Scientist: The target is a transferase from an unclassified Microbacterium, possibly just one domain of it.

Target sequence: MGKNYVDIENDLGETLRYRKHVNGRGLIAHGAKVHPSAIVDSGAYVEPGVQIAAGAHVGRGVWVESGAIIGPDAEIAPLAHIGSRAAIGAGAKIGVRTQVGTDARVAVGSLIGDDEIIADGERVATDRRGLRLAA

Starting binder: MKLIKLLEKYEKELPEHEHEHAENIKEYAEKLEKEGVSKKKIRKKLKWLIEMQFRYNKKFRKFLLEELRKELGN

Predicted structure:
Amino acid sequence: MGKNYVDIENDLGETLRYRKHVNGRGLIAHGAKVHPSAIVDSGAYVEPGVQIAAGAHVGRGVWVESGAIIGPDAEIAPLAHIGSRAAIGAGAKIGVRTQVGTDARVAVGSLIGDDEIIADGERVATDRRGLRLAA
Amino acid sequence: MKLIKLLEKYEKELPEHEHEHAENIKEYAEKLEKEGVSKKKIRKKLKWLIEMQFRYNKKFRKFLLEELRKELGN
């Protein structure tokens, strides 16, 4: 049986254990809470303190930084970056290579396109076409 | 791009879980070359991806960023 975990040294010099998620092959750090029905794809990293709710999908190569909260059925496209303590609302969709800043909040059901930058602390809501609404 | 050849050269020397990082950057670099966007835009986009994908490999990240700067400028 192959190894189901990898020990990774972070930028603070700490070595943390990551395990492969049961639904997908993404790496889940010890101390993260990921619902078994969520999909976390290969190449994705979920840091300690992250919570990922039922039905969410974290695409390949995504980094979800410590303390982020990914709501039910949210979809995070490949290579996106979810900053520390960011909150992604239920059913929200984050495009490929989109950067969500530290402490940013994406409202329920919002559609964020590819290659977008959501600033640290920014609160974003969109309509069903992805047009941003007034905060 | 010279960066693509460097990634191909060093991929097997990386920890296994980082091999996909190298592939992701190569793929995006190839896409950007085909789109014909400016060198400045290519550098900016690849810098971000390198920093994100090699978040926990400071030495290799610094190496790639320096080579990117040499190839595409600051």

Colleague: Every structure here, and every effect on binding, comes from computation rather than experiment.

Scientist: The binder's Arg55 forms salt bridges with target Glu47 and Glu65, and its Tyr56 lies against target Ile8 and Trp63 and hydrogen-bonds to Glu47. What's the verdict on R55M/Y56S?

Colleague: Unfavourable, with far weaker predicted binding. No reliable bound arrangement emerges. Removing the charge and the ring together probably strips this loop of its grip.

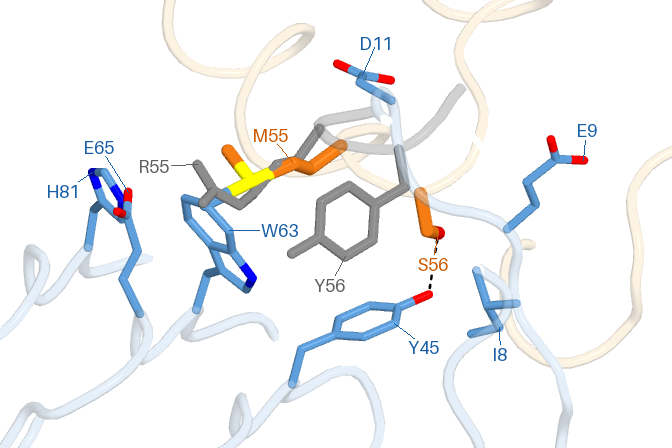
R55M/Y56S near target Ile8, Trp63 and Glu65, with old side chains gray, new ones orange and target residues blue. Throughout, dashed lines are the polar contacts of just the one model drawn; the text goes by what most predictions agree on, which may be fewer bonds.

Scientist: Binder His21 rests on target Tyr45 and hydrogen-bonds to it. I need a binder at least as good as the starting one. Does H21W/R55Y clear that bar?

Colleague: No, it's predicted to fall far short. Trp21 bonds to the backbone of target Gly43, while Tyr55 touches Trp63 without salt bridges. Binder His17 loses its hydrogen bonds to Tyr45, so the bulkier rings may shift the fit.

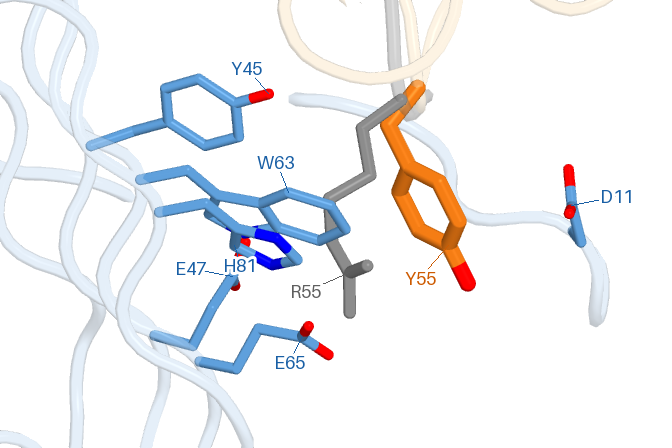
R55Y near target Glu47, Trp63 and Glu65.

Scientist: Is H21Q alone, changing that Tyr45 partner, a stronger binder?

Colleague: No, it's modelled as weaker. Gln21 still touches target Tyr45 but bonds to Gly43 instead, and binder Met52 slips off target Trp63 and Leu79. That lost packing may be the cost.

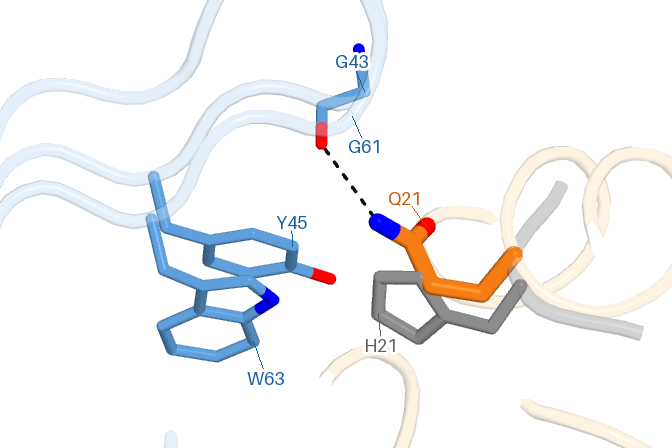
H21Q near target Gly43 and Tyr45.

Scientist: What's the verdict on R55T, replacing the arginine that pairs with the target's glutamates?

Colleague: Unfavourable: predicted binding weakens. Thr55 keeps contact with target Trp63, but the salt bridges go, as do binder His17's bonds to Tyr45. A small side chain apparently offers little in return.

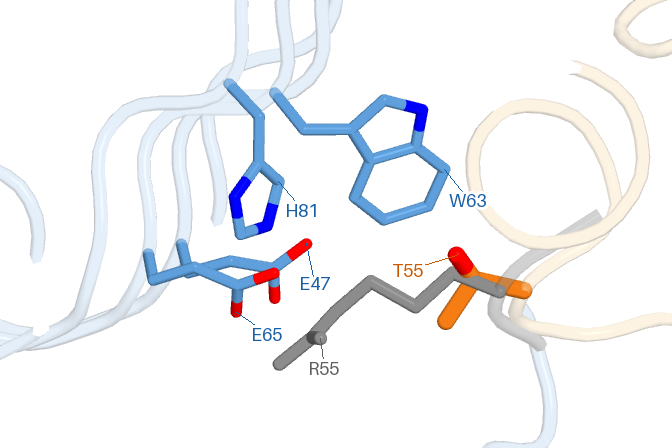
R55T near target Glu47, Trp63 and Glu65.

Scientist: Binder Asn24 hydrogen-bonds to target Arg60 and touches Leu79. Does N24F/R55H at least match the starting binder?

Colleague: Yes, and surpasses it in the predictions, becoming the working design. Phe24 covers target Arg60, Gly61 and Leu79, while His55 nestles against Tyr45 and Trp63, hydrogen-bonding to the latter. The added packing plausibly outweighs the lost salt bridges, though neither replacement can take sole credit.

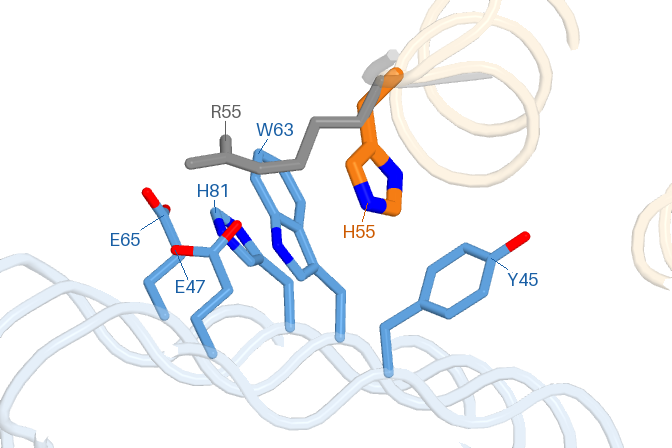
R55H near target Tyr45, Glu47 and Trp63.

Scientist: Binder His21 now bonds to target Gly43, Tyr28 to target Arg97, and Tyr56 to target Tyr18 and Glu47. Is H21W/Y28W/Y56F a stronger binder?

Colleague: No, it's predicted to be much weaker, with no dependable placement on the target. Both tyrosine hydroxyls disappear and the tryptophans add bulk; either could be responsible.

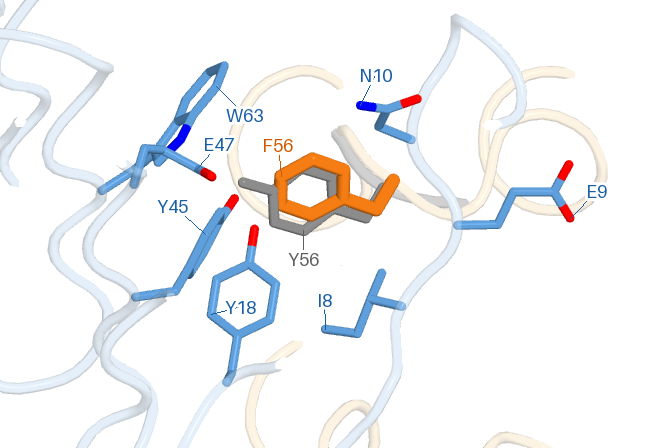
Y56F near target Ile8, Tyr18 and Glu47.

Scientist: Binder Tyr56 also leans on target Ile8 and Tyr45. What's the verdict on Y56K?

Colleague: Favourable: predicted binding improves, and this becomes the working design. Lys56 keeps that packing and the bond to target Tyr18, and forms a salt bridge with Glu47. Its hydrocarbon stem probably substitutes for the ring, while its charge answers a glutamate that lost Arg55 as a partner.

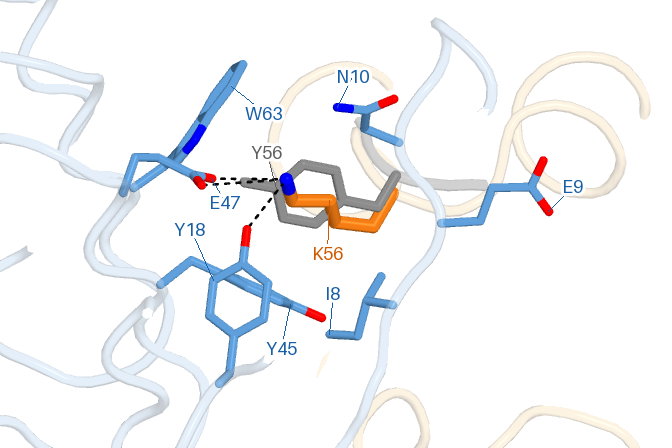
Y56K near target Ile8, Tyr18, Tyr45 and Glu47.

Scientist: Binder Phe24 and Leu49 both touch target Leu79, and binder Gln53 bonds to the Gly61 backbone. Does F24L/L49M/Q53M hold up against the working design?

Colleague: No, it falls far short in the model. All three still touch Leu79 or newly reach it, but Leu24 misses Gly61 and Met53 cannot keep glutamine's bond. Binder Glu20 also loses its bonds to target Ser42 and Gly43. Greasy contact seems a poor exchange for these polar links.

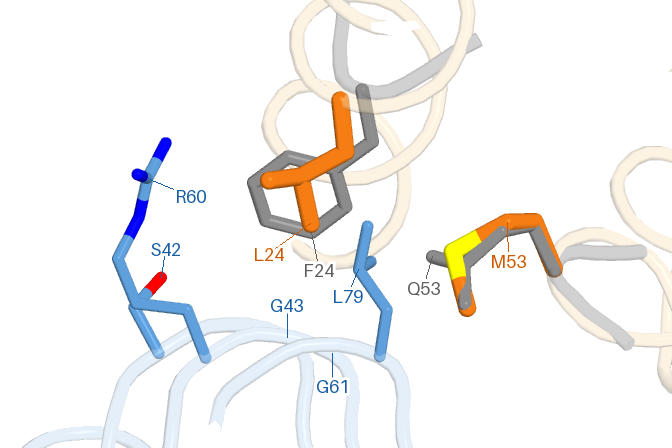
F24L/Q53M near target Arg60, Gly61 and Leu79.

Scientist: Binder Glu67, in the fourth helix, has no lasting target contact. Is E67Q a stronger binder?

Colleague: No, it's expected to bind about as well, and isn't kept. Gln67 also stays clear of the target, so the charge there probably matters little.

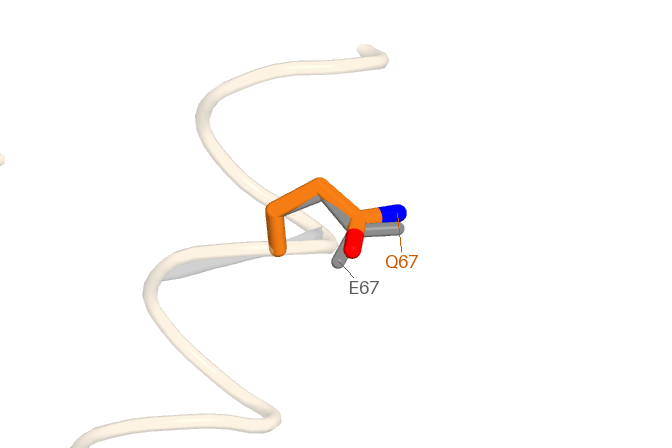
E67Q, with no target residue near enough to draw.

Scientist: Binder Met52 sits against target Trp63 and His81. What's the verdict on M52I?

Colleague: Neutral. Predicted binding is essentially unchanged, and methionine stays. Ile52 touches the same rings, suggesting that another medium-sized hydrophobic side chain can serve.

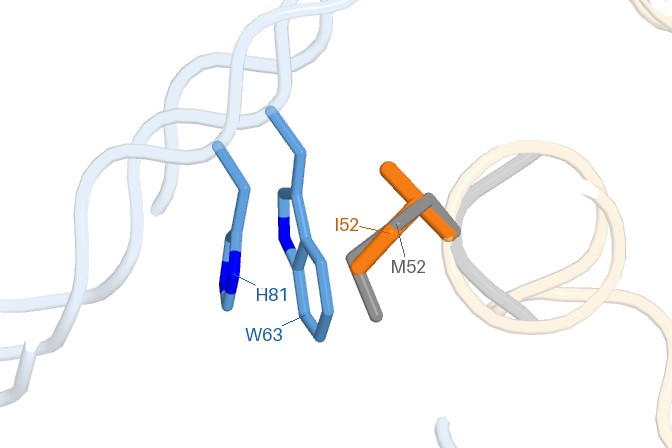
M52I near target Trp63 and His81.

Scientist: Binder Glu11 is off the interface, His55 bonds to target Trp63, and Lys56 pairs with Glu47. Does E11Y/H55R/K56H at least equal the working design?

Colleague: No, it's computed to be far weaker. Tyr11 makes no steady contact, Arg55 touches Trp63 without regaining its salt bridges, and His56 offers Glu47 just a hydrogen bond. The missing charge pairing may contribute.

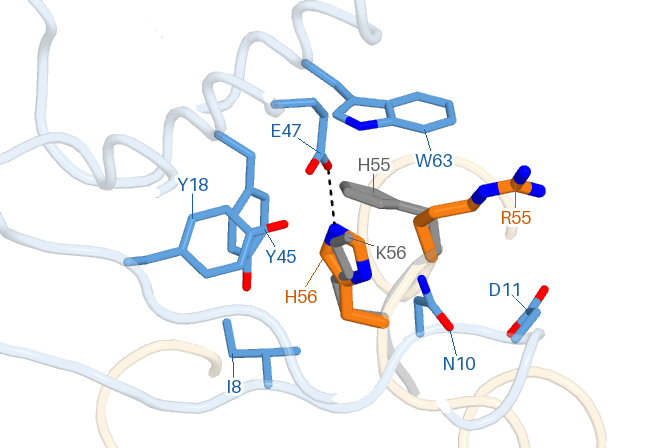
H55R/K56H near target Tyr45, Glu47 and Trp63.

Scientist: Binder Glu18 grazes target Tyr45, and Glu20 bonds to Ser42 and the Gly43 backbone. Is E18M/E20I a stronger binder?

Colleague: No, a much weaker one by prediction. Met18 remains marginal, and Ile20 touches Ser42 but cannot hydrogen-bond through its side chain. That target loop probably wants a polar partner.

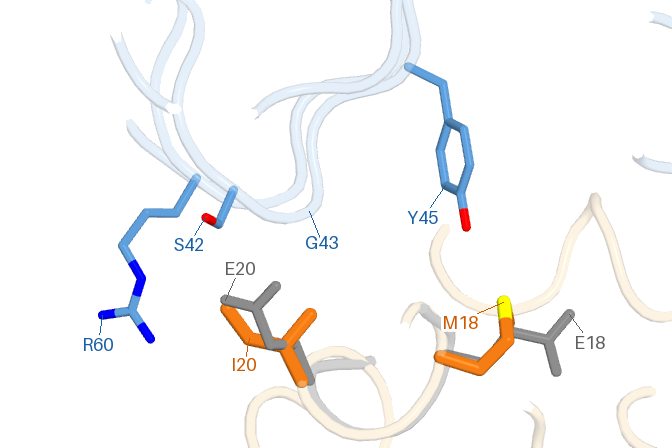
E18M/E20I near target Ser42, Gly43 and Tyr45.

Scientist: What's the verdict on E11Y alone, at that non-contacting position in the binder's first helix?

Colleague: Unfavourable, with weaker predicted binding. Tyr11 doesn't engage the target either, so contacts don't explain the loss.

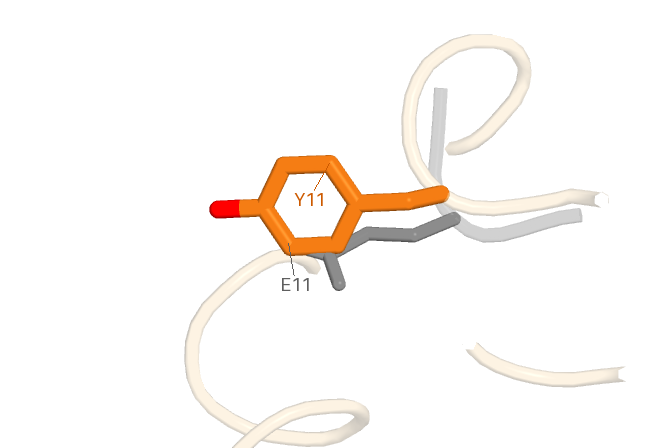
E11Y, with no target residue near enough to draw.

Scientist: Binder Glu18 skims target Tyr45, Leu49 touches Leu79, and binder Arg61 forms a salt bridge with target Asp11. Does E18Y/L49F/R61S match the working design?

Colleague: No, it's predicted to fall well short. Tyr18 adds little at the binder's edge, Ser61 abandons the salt bridge, and Phe49 extends to target Arg97. Binder Tyr28 and Gln53 lose their hydrogen bonds, perhaps because the new ring crowds them.

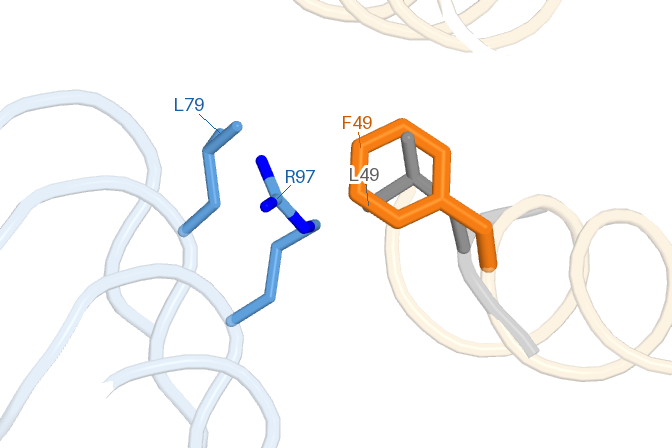
L49F near target Leu79 and Arg97.

Scientist: Binder Glu20 bonds to target Ser42 and Gly43, His21 again bonds to Tyr45, and Met52 meets Trp63 and His81. Is E20I/H21P/M52L a stronger binder?

Colleague: No, it's modelled as far weaker. Leu52 keeps its neighbours, but Ile20 loses its hydrogen bonds and Pro21 hardly reaches Tyr45. Proline may also distort the binder's second helix.

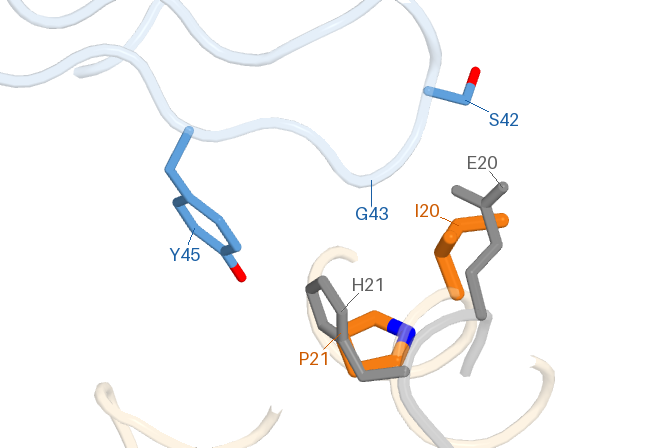
E20I/H21P near target Ser42, Gly43 and Tyr45.

Scientist: What's the verdict on E18Q/M52I, changing the binder's light contact with Tyr45 and its packing against Trp63 and His81?

Colleague: Unfavourable: predicted binding drops. Both replacements keep their contacts, and binder His17 even gains a bond to target Tyr45. Since M52I alone is neutral, Gln18 or the pairing may be responsible, but the contacts don't show why.

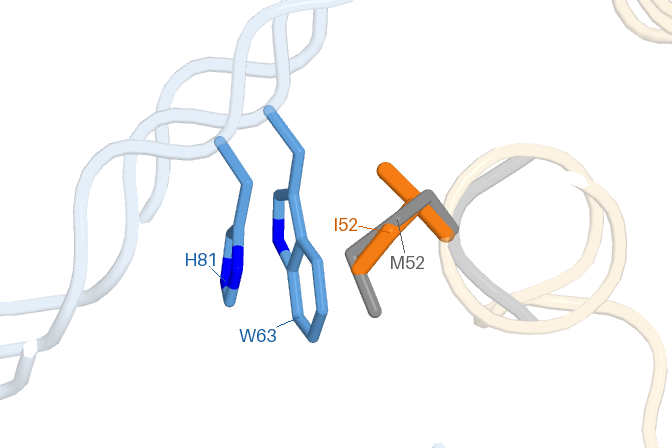
M52I near target Trp63 and His81.

Scientist: Binder Glu20 bonds to target Ser42, and Lys56 pairs with Glu47. Is E20K/K56D at least as good as the working design?

Colleague: No, it's predicted to be far worse, and no trustworthy complex emerges. Asp56 would put a negative charge beside Glu47, and Lys20 cannot accept hydrogen bonds as glutamate does. Both are plausible causes.

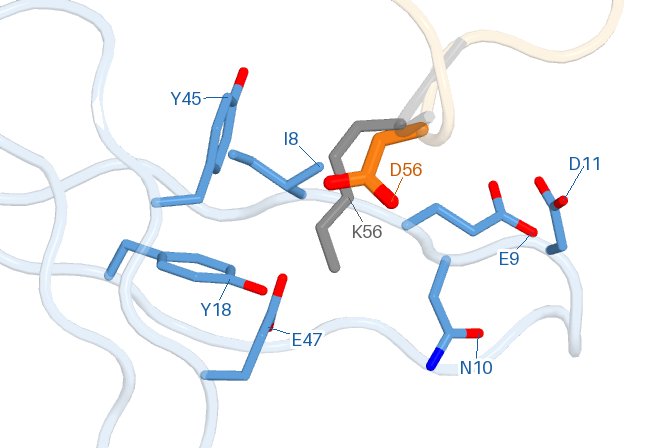
K56D near target Tyr18 and Glu47, with the variant laid onto the earlier design's pose.

Scientist: Binder Met52 lies against target Trp63 and His81, and Gln53 bonds to Gly61. Is M52Y/Q53L a stronger binder?

Colleague: No, predicted binding is much weaker. Tyr52 gains bonds to the target backbone at Trp63 and Ala80, but Leu53 swaps the Gly61 bond for contact with Leu79, and binder Glu20 loses its hydrogen bonds. The new contacts may come by displacing the binder.

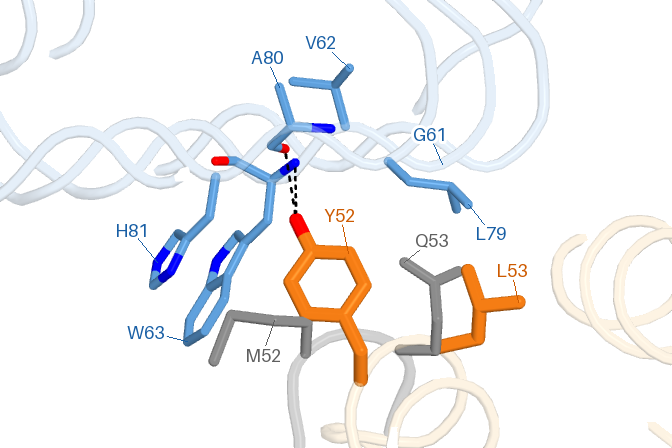
M52Y/Q53L near target Gly61, Trp63, Leu79 and Ala80.

Scientist: Binder Glu18 brushes target Tyr45, His21 touches Gly43 and bonds to Tyr45, and Ile42 is away from the target. What's the verdict on E18Q/H21N/I42M?

Colleague: Favourable: predicted binding improves, making this the working design. Gln18 stays peripheral and Met42 out of contact. Asn21 bonds to the Gly43 backbone as Glu20 releases it, and binder His17 settles against Tyr45 with backbone and side-chain hydrogen bonds. Glutamine at 21 also reaches Gly43 without benefit, so asparagine's smaller size may matter, leaving room for His17. No variant isolates that effect.

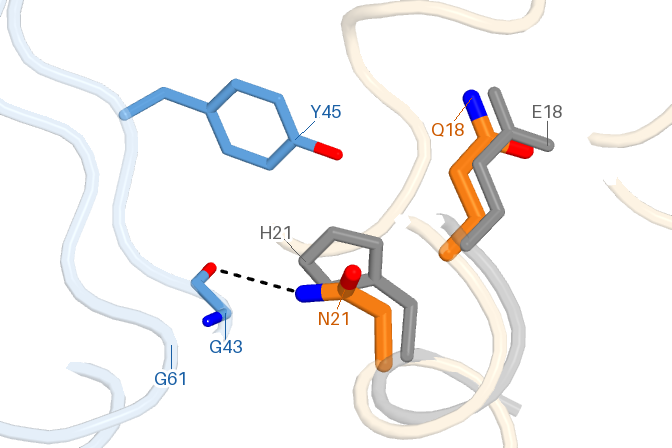
E18Q/H21N near target Gly43 and Tyr45.

Scientist: Which design is best overall?

Colleague: That one, carrying E18Q/H21N/N24F/I42M/R55H/Y56K. It has a confidently modelled interface and is predicted to bind far better than the start.

Final binder: MKLIKLLEKYEKELPEHQHENAEFIKEYAEKLEKEGVSKKKMRKKLKWLIEMQFHKNKKFRKFLLEELRKELGN

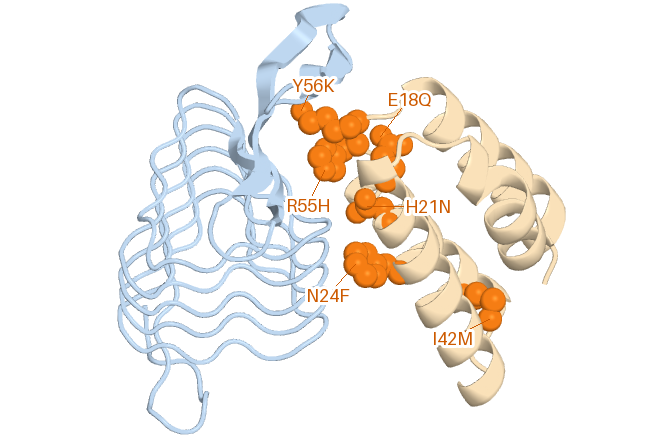
The final complex, with the target pale blue, the binder pale orange and side chains that differ from the start as orange spheres.

Scientist: So what does this target want from a binder?

Colleague: The predictions favour polar residues along the binder's second helix: His17 against target Tyr45, Glu20 bonding to Ser42, and compact Asn21 bonding to Gly43. Further along, they favour Phe24 over target Arg60, Gly61 and Leu79, with Tyr28 and Trp48 beside Arg97. Binder Leu49 and methionine or isoleucine at 52 supply hydrophobic contact, while Gln53 holds the Gly61 backbone.

In the binder's loop, they favour His55 against target Tyr45 and Trp63 and, most directly supported, a long, positive Lys56 facing Glu47. Binder Arg61 adds a salt bridge to target Asp11.

They disfavour hydrophobic replacements at 20 or 53, tryptophan or proline at 21, and an acid at 56, though those all come alongside other replacements. Even a position away from the target, like the binder's Glu11, cannot be assumed free to change.